Designing a nanobody against a reactive intermediate/imine deaminase

A glutamate, with its negative charge set between an isoleucine and a pair of threonines, marked the helical surface studied here. The target was a reactive intermediate/imine deaminase from a Candidatus Saccharibacteria bacterium, and the binder was a 112-residue nanobody. Every structure and outcome below came from computation, and none was measured by experiment.

Target sequence: MTTQTFGPYSPIRQAGNTYYISGQVGVDPETKQAPADIASQTKQVMRNMQTVLAEAGLQLSDVVKVGIMLRDMADFTIVNETYQTYFEPPRPARSTVAVRELPRVGGENPILVEIEAIAHKSDAGGAQ

Starting nanobody: EVQLVESGGGLVQAGGSLRLSCVASGIAVSIAFLAWYRQPPGNERDWVATIIDDKIAYADSVKGRFTVSRDNAKNTLYLQMNSLEPEDTATYYCWDLSRKIWGQGTLVTVSS

Predicted starting complex, target first:
Amino acid sequence: MTTQTFGPYSPIRQAGNTYYISGQVGVDPETKQAPADIASQTKQVMRNMQTVLAEAGLQLSDVVKVGIMLRDMADFTIVNETYQTYFEPPRPARSTVAVRELPRVGGENPILVEIEAIAHKSDAGGAQ
Amino acid sequence: EVQLVESGGGLVQAGGSLRLSCVASGIAVSIAFLAWYRQPPGNERDWVATIIDDKIAYADSVKGRFTVSRDNAKNTLYLQMNSLEPEDTATYYCWDLSRKIWGQGTLVTVSS
């Protein structure tokens, strides 16, 4: 499955054992629309992140750092409530900021949240 | 209009069990973004658990003792509370985090 992009960048880039995942937004790749509310957009962001990770053979448990960009810091608590269902401890290191604007790629709805990530995968093979 | 109505609270002895219900109207619990919160007497509301799709997260203080489930046919969210302790005494609230709607709450009192 081709990972969606909205410009001249890679969805994911590998450098050694470290993977850099581009900021994901809550656009449904089938409908090309973002949901109207912040909780649903956050869910869609996490689903899109899982898709990108899976194409590189990675899981959310491989993510070690997350950057969250919000349109409005008033959404911080609801983003956390949604986000926390996707990560078991130990959770990734994280920064969160509010920004003036996010890309206008959500169709009828503005983009309210964007999440970027860094993942790490050890080459050490166990007896698996 | 979306409404959430909690029930099932009451007095229970320490070590006991209780199941709370949150009946939803105006939205299907199968697709809703739902959580349980509780407010101990004289304190702020504390997060208990959140369910979105098939993913559930629990507060550390209740993990292993409380279980969240849905009954889609009855449009109801449940909180099964086992091994209750006096510290679990609180008013329990159902919360729809996408619509920012609270239920009215149901009181649970755990006696020692």
């Amino acid at each position: 499955m081709t990972t969606q992009t909205f410009g001249p960048y890679s969805p994911i880039r590998q450098a050694g054992n470290t993977y850099y995942i581009s900021g994901q937004v809550g656009v449904d790749p089938e409908t090309k629309q973002a949901p109207a509310d912040i909780a649903s957009q956050t869910k869609q962001v996490m689903r899109n992140m899982q898709t990108v990770l899976a194409e590189a053979g990675l899981q959310l448990s491989d993510v070690v750092k997350v950057g969250i960009m919000l349109r409005d810091m008033a959404d911080f608590t609801i983003v956390n409530e949604t986000y926390q269902t996707y990560f078991e401890p130990p959770r990734p290191a994280r920064s969160t900021v509010a920004v003036r604007e996010l890309p206008r790629v959500g169709g009828e709805n503005p983009i309210l949240v964007e999440i970027e990530a860094i993942a790490h995968k050890s080459d050490a093979g166990g007896a698996q | 209009e979306v409404q959430l109505v909690e029930s099932g609270g009451g007095l229970v002895q320490a070590g006991g069990s209780l199941r709370l219900s949150c009946v939803a109207s105006g939205i299907a619990v199968s697709i809703a973004f739902l959580a349980w919160y509780r407010q101990p007497p004289g304190n702020e509301r504390d997060w208990v658990a959140t369910i979105i799709d098939d993913k559930i997260a629990y507060a550390d203080s209740v993990k292993g003792r409380f279980t969240v489930s849905r009954d889609n046919a009855k449009n109801t969210l449940y909180l099964q509370m086992n091994s209750l302790e006096p510290e679990d005494t609180a008013t329990y609230y159902c919360w729809d985090l996408s619509r920012k709607i609270w239920g009215q709450g149901t009181l649970v009192t755990v006696s020692s």

Numbering runs sequentially along each chain, with no antibody scheme. In the starting model, the target's Glu81 formed hydrogen bonds with the binder's Tyr37 and Trp95. The binder's CDR1 loop lay near target residues Ala39 to Lys43, CDR2 reached from Lys43 across to Tyr86, and CDR3 covered Ile78. Each variant was made from, and compared with, the best design so far, called the template. All changes were in the binder.

1. I31G removed the side chain of Ile31, a CDR1 residue that had no steady contact with the target. Predicted affinity stayed about the same, and the starting design remained the template. Gly31 made no lasting contact either, so this side chain appeared to contribute little.

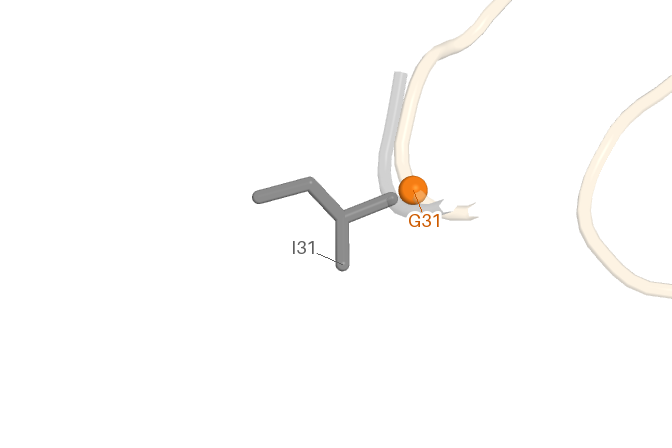
Close-up of I31G, with no target residue near enough to draw; in the close-ups, old side chains are gray, new ones orange and target residues blue. In every panel, a dashed line is a polar contact in that particular model; some don't hold up in repeat predictions, and the text doesn't count them.

2. T50A/S98D changed Thr50 in CDR2, which rested against the target's Thr85, and Ser98 in CDR3, which grazed the target's Asp37 and Ala39. In the prediction, the variant looked like a far worse binder than the template, and it was dropped. No reliable pose emerged. Alanine may have given up useful packing, or the new aspartate may have been repelled by the target's Asp37; the pair did not separate these possibilities.

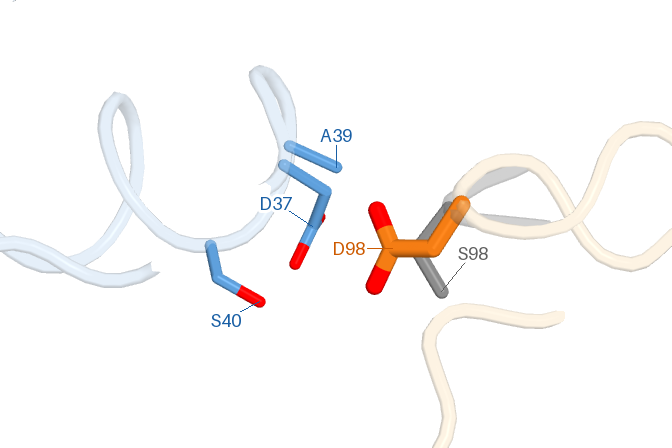
S98D, overlaid on the template's pose, with target residues Asp37, Ala39 and Ser40.

3. I52F/D53A altered neighbors in CDR2: Ile52 lay against the target's Thr82, and Asp53 formed a salt bridge with the target's Lys43. For this variant, computed affinity fell sharply, and the template stood. The binder could not be placed with confidence. A bulky ring could have crowded the helix, and alanine could not pair with a positive charge, so either change might have been responsible.

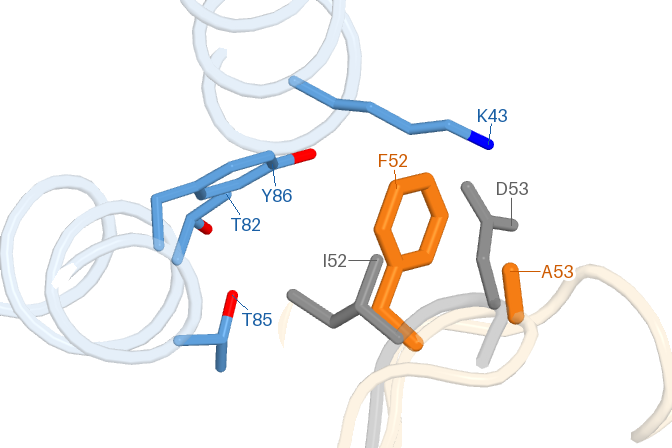
I52F/D53A, overlaid on the template's pose, with target residues Lys43, Thr82, Thr85 and Tyr86.

4. L97V shortened Leu97 in CDR3, which nestled against the target's Ile78 and Glu81. Under L97V, modelled binding was much worse, and leucine was retained. The model found no convincing arrangement of the two proteins. Valine is hydrophobic too, but it probably lacked the reach or shape to fill the same space.

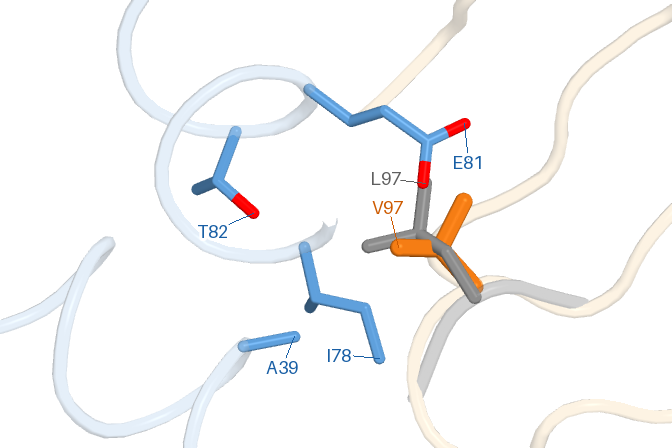
L97V, overlaid on the template's pose, with target residues Ala39, Ile78, Glu81 and Thr82.

5. L97I put an isomer of leucine in that same place beside the target's Ile78 and Glu81. As far as predicted binding went, the change was highly detrimental, and it was discarded. The pose was again uncertain. Isoleucine matches leucine in size but, like valine, branches next to the backbone, which suggested that shape mattered here as well as hydrophobicity.

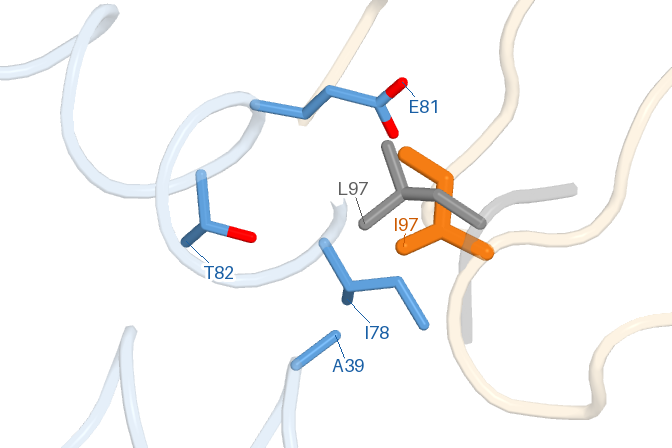
L97I with target residues Ala39, Ile78, Glu81 and Thr82.

6. S30R introduced a long, positive side chain at Ser30, a CDR1 residue with no regular partner on the target. Predicted affinity was essentially unchanged, and so was the template. Arg30 found no partner either, probably because this part of the loop lay too far from the target.

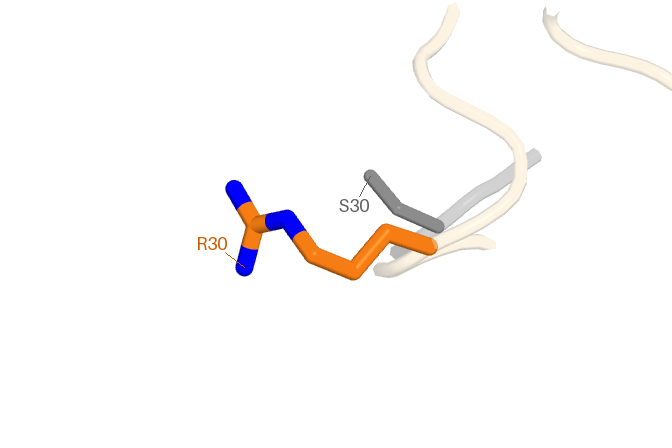
S30R, with no target residue near enough to draw.

7. S98Y placed an aromatic ring at Ser98 in CDR3, which only brushed the target's Asp37 and Ala39. The variant looked like a much poorer binder in the model and was set aside. It had no dependable pose. The likely problem was space, since a residue that hardly touches the target may still have little room to grow.

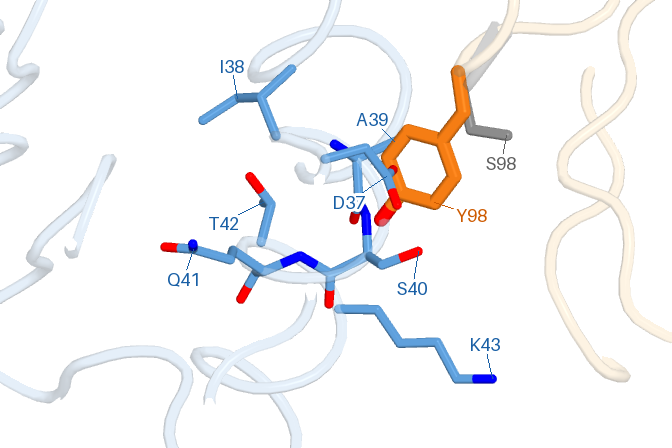
S98Y, overlaid on the template's pose, with target residues Asp37 through Lys43.

8. W95K/L97H replaced two CDR3 residues: Trp95, hydrogen-bonded to the target's Glu81, and Leu97, in contact with the target's Ile78 and Glu81. For this variant, expected affinity dropped steeply, and neither change was kept. No trustworthy complex was obtained. Lysine might in principle pair with a glutamate, but the variant also lost a large ring and put a polar side chain in leucine's place. The separate costs remained unknown.

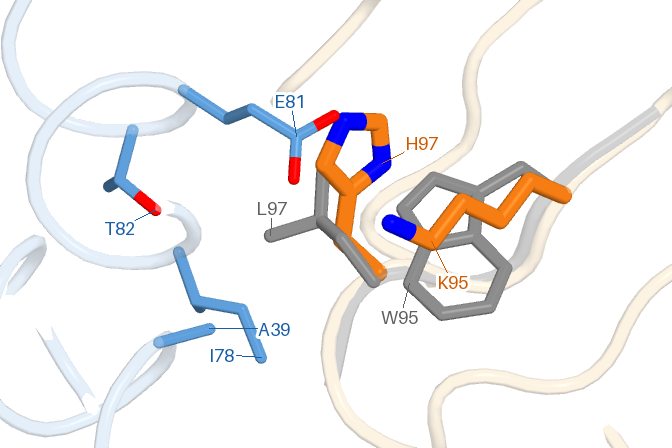
W95K/L97H, overlaid on the template's pose, with target residues Ala39, Ile78, Glu81 and Thr82.

9. L97V/S98N shortened Leu97, next to the target's Ile78 and Glu81, and enlarged Ser98, at the edge of the target's Asp37 and Ala39. Under these changes, computed binding was far worse, and the template was kept. The binder had no well-defined position. L97V alone had done the same, so the result showed only that asparagine did not rescue it.

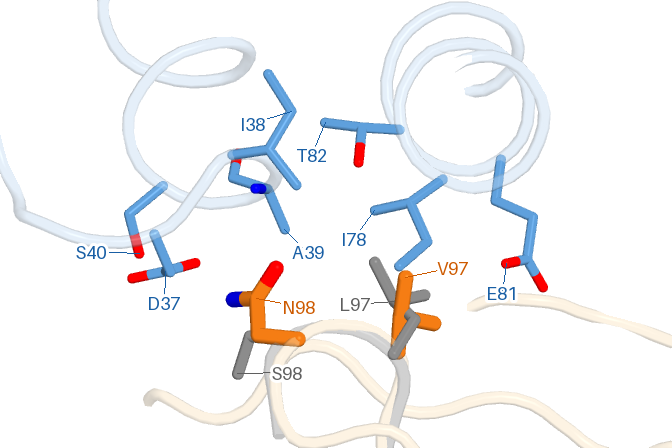
L97V/S98N, overlaid on the template's pose, with target residues Asp37 through Ser40, Ile78, Glu81 and Thr82.

10. I31G/F33I combined two CDR1 changes, at Ile31, which stood clear of the target, and Phe33, which lay across the target's Ala39, Ser40 and Lys43. For predicted binding, the pair was beneficial, and it became the template. Gly31 still made no steady contact. Ile33 kept the target's Ala39 and Lys43 but let go of Ser40, while the binder's Ile52 gained contacts with the target's Lys43 and Thr85. A slimmer residue at 33 may have let CDR2 settle closer. I31G had been neutral alone, which pointed toward F33I, but F33I was never tested without it.

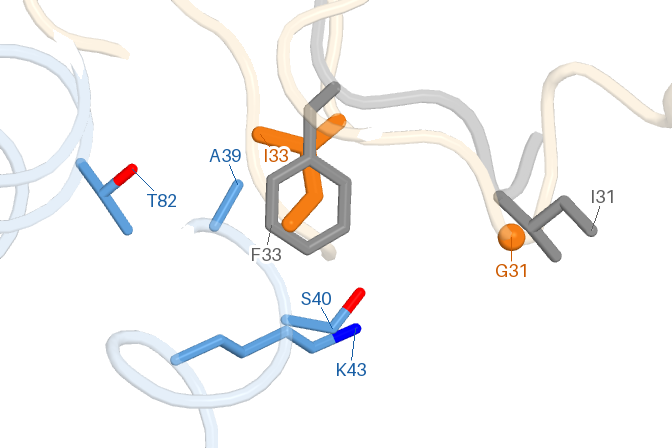
I31G/F33I with target residues Ala39, Ser40, Lys43 and Thr82.

11. I33V trimmed one carbon from the new Ile33, which sat against the target's Ala39 and Lys43. Predicted affinity went down, and isoleucine stayed. Val33 only skimmed the target's Lys43 and Thr82. The backbone of the binder's Gly31 gained a hydrogen bond to that lysine, but this apparently did not repay the lost packing.

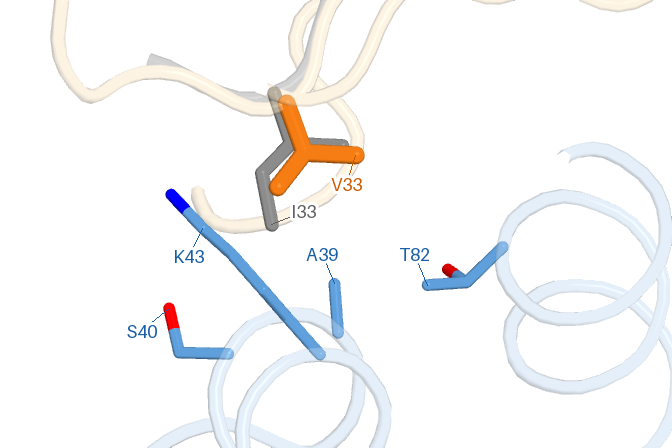
I33V with target residues Ala39, Ser40, Lys43 and Thr82.

12. I52V made the same trim in CDR2, where Ile52 touched the target's Lys43, Thr82 and Thr85. In the prediction, the variant looked like a far better binder, and it took over as the template. Val52 kept those partners and added the target's Tyr86. Contacts around the target's Glu81 also shifted: the binder's Thr50 now packed against it and formed a hydrogen bond, the binder's framework Trp47 came into contact, and the hydrogen bond from Trp95 was lost. A smaller residue touching more of the target suggested that the extra carbon had been holding the surfaces apart.

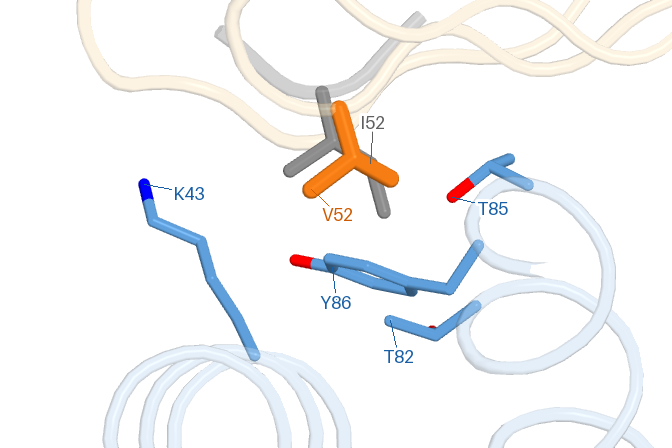
I52V with target residues Lys43, Thr82, Thr85 and Tyr86.

13. L97V/S98N was applied to this template, in which Leu97 still met the target's Ile78 and Glu81, and Ser98 was hydrogen-bonded to the target's Asp37 and Ser40. For this variant, modelled affinity fell heavily, and the template held. No credible pose was found. The gains elsewhere evidently did not offset this pair, and the role of asparagine stayed unresolved.

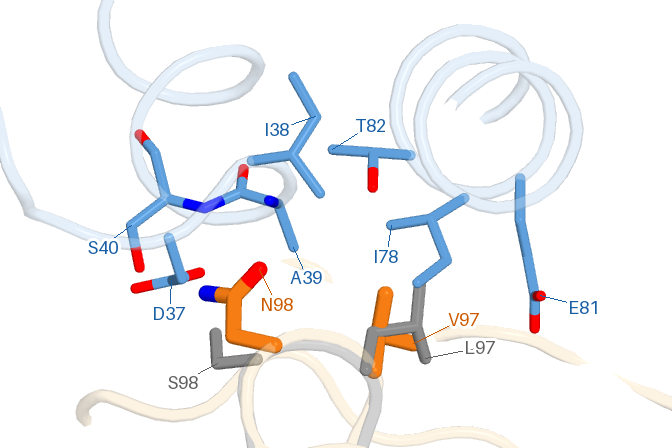
L97V/S98N, overlaid on the template's pose, with target residues Asp37 through Ser40, Ile78, Glu81 and Thr82.

14. D53Y replaced Asp53 in CDR2, which now lay against the target's Lys43 and formed salt bridges with both Lys43 and Arg47. Under D53Y, predicted binding was much worse, and aspartate was retained. The complex could not be modelled reliably. Tyrosine and the earlier alanine both removed the negative charge, so lost charge pairing was a plausible common cause, although tyrosine's bulk could also have hurt.

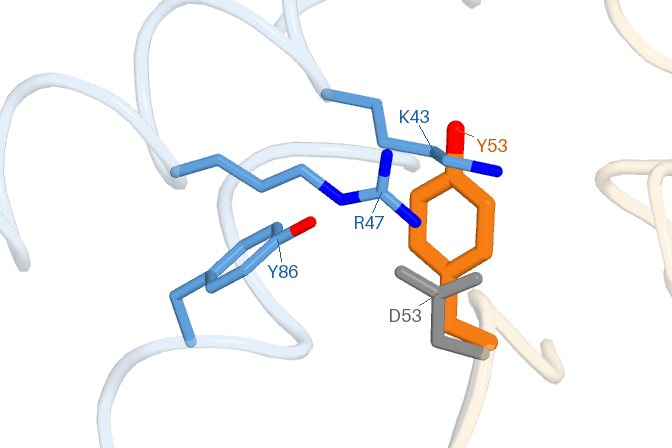
D53Y, overlaid on the template's pose, with target residues Lys43, Arg47 and Tyr86.

15. S30E/A57N changed Ser30 in CDR1, away from the target, and Ala57 in CDR2, against the target's Gln84 and Thr85. As far as computed binding went, the pair was detrimental, and it was not adopted. Glu30 made no steady contact. Asn57 kept alanine's partners and added a hydrogen bond to the target's Gln84, while the binder's Gly31 backbone bonded to the target's Lys43. These contacts did not explain the decline, and neither change was tested alone.

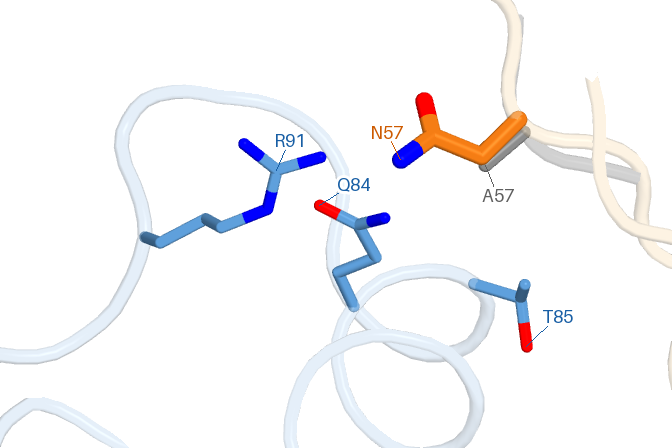
A57N with target residues Gln84, Thr85 and Arg91.

16. K55E/S98A reversed the charge of Lys55 in CDR2, which lay along the target's Thr85 and Tyr86, and removed the hydroxyl of Ser98, the partner of the target's Asp37 and Ser40. Predicted affinity went down sharply, and both changes were dropped. The pose was left undetermined. Glutamate may have packed less well than lysine's long chain, and alanine's side chain cannot form hydrogen bonds; either or both could have mattered.

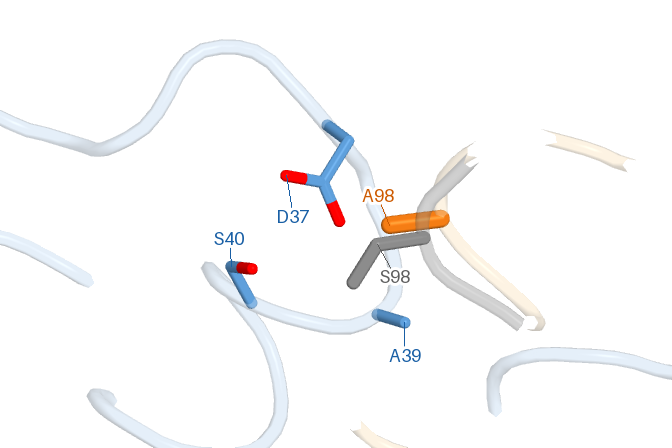
S98A, overlaid on the template's pose, with target residues Asp37, Ala39 and Ser40.

17. L97E put a carboxylate in CDR3 where Leu97 contacted the target's Ile78 and Glu81. The variant looked like a far weaker binder in the model, and the template remained. No convincing pose resulted. As with valine and isoleucine, leucine's fit was presumably lost, here with the added burden of a negative charge beside the target's glutamate.

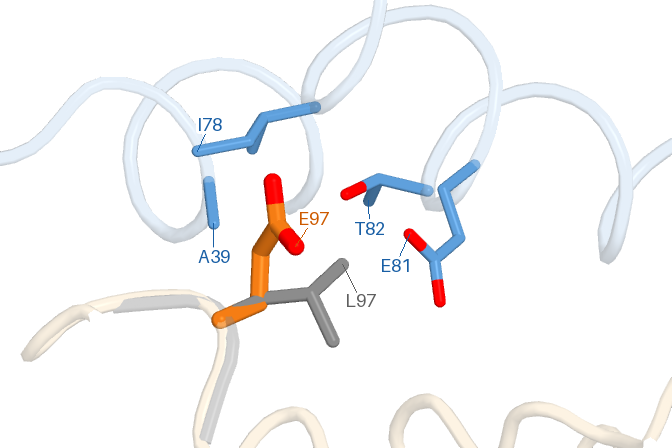
L97E, overlaid on the template's pose, with target residues Ala39, Ile78, Glu81 and Thr82.

18. L97V/K100E changed two CDR3 residues that touched the target's Ile78: Leu97, which also met the target's Glu81, and Lys100. For this variant, expected affinity fell a long way, and it was discarded. The binder's placement was unreliable. L97V had been enough to do this in the starting design, so little could be inferred about position 100.

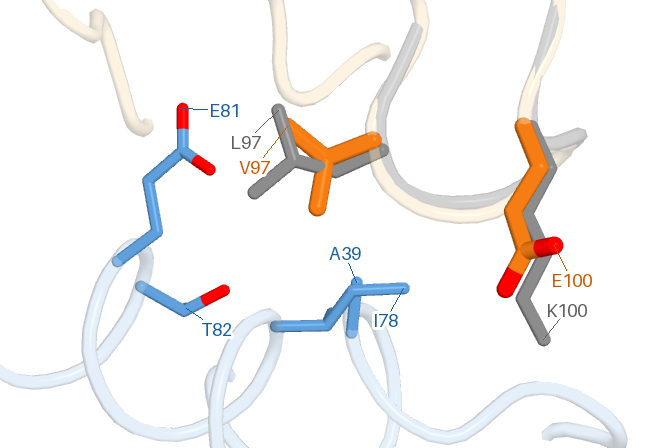
L97V/K100E, overlaid on the template's pose, with target residues Ala39, Ile78, Glu81 and Thr82.

19. S98R put a long, positive side chain in place of Ser98 and its hydrogen bonds to the target's Asp37 and Ser40. Under S98R, modelled binding was far worse, and serine stayed. No dependable complex emerged, even though arginine's charge complements aspartate. Together with the tyrosine result, this suggested a tight space suited to a small polar residue.

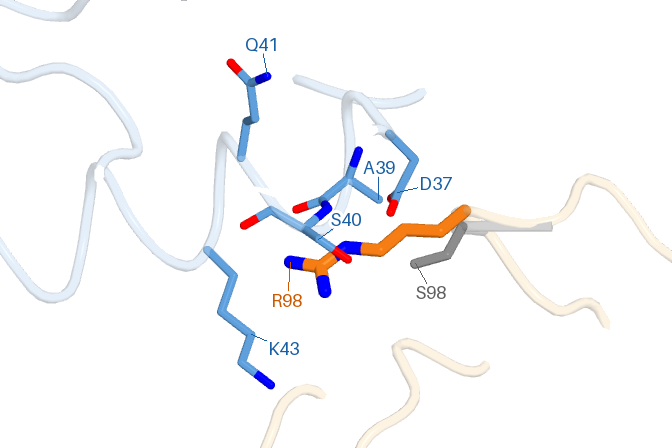
S98R, overlaid on the template's pose, with target residues Asp37, Ala39, Ser40, Gln41 and Lys43.

The best design overall was variant 12, carrying I31G/F33I/I52V. It was predicted to bind far better than the starting nanobody, although confidence in its modelled interface was only moderate.

Final nanobody: EVQLVESGGGLVQAGGSLRLSCVASGIAVSGAILAWYRQPPGNERDWVATIVDDKIAYADSVKGRFTVSRDNAKNTLYLQMNSLEPEDTATYYCWDLSRKIWGQGTLVTVSS

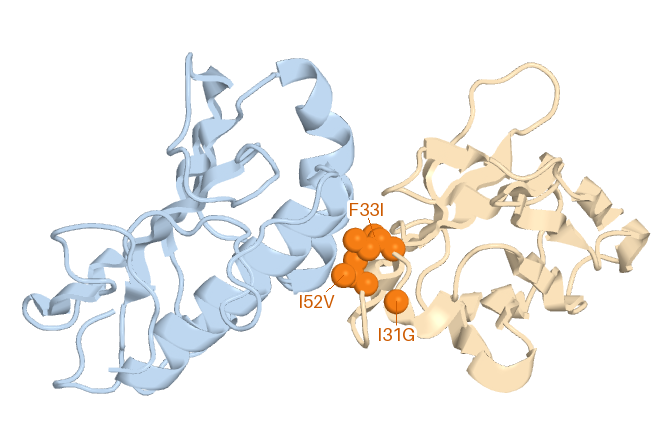
The whole final complex, with the target pale blue, the binder pale orange and the side chains that differ from the start as orange spheres.

Against this target, the predictions favor closely fitted aliphatic side chains: the binder's Ile33 against the target's Ala39 and Lys43, Val52 against the target's Lys43, Thr82, Thr85 and Tyr86, and Leu97 against the target's Ile78 and Glu81. They also favor an acidic residue at binder position 53, facing the target's Lys43 and Arg47, and a small hydroxyl-bearing one at 98, facing the target's Asp37 and Ser40.

In the best model, the binder's Tyr37 and Thr50 supply hydrogen bonds to the target's Glu81, and the binder's Trp47, Lys55, Ala57 and Lys100 complete the packing, though none of these was varied alone. Binder positions 30 and 31 appear more tolerant. The predictions argue against valine at binder position 33, anything larger than valine at 52, loss of the charge at 53, early branching or charge at 97, and bulk at 98.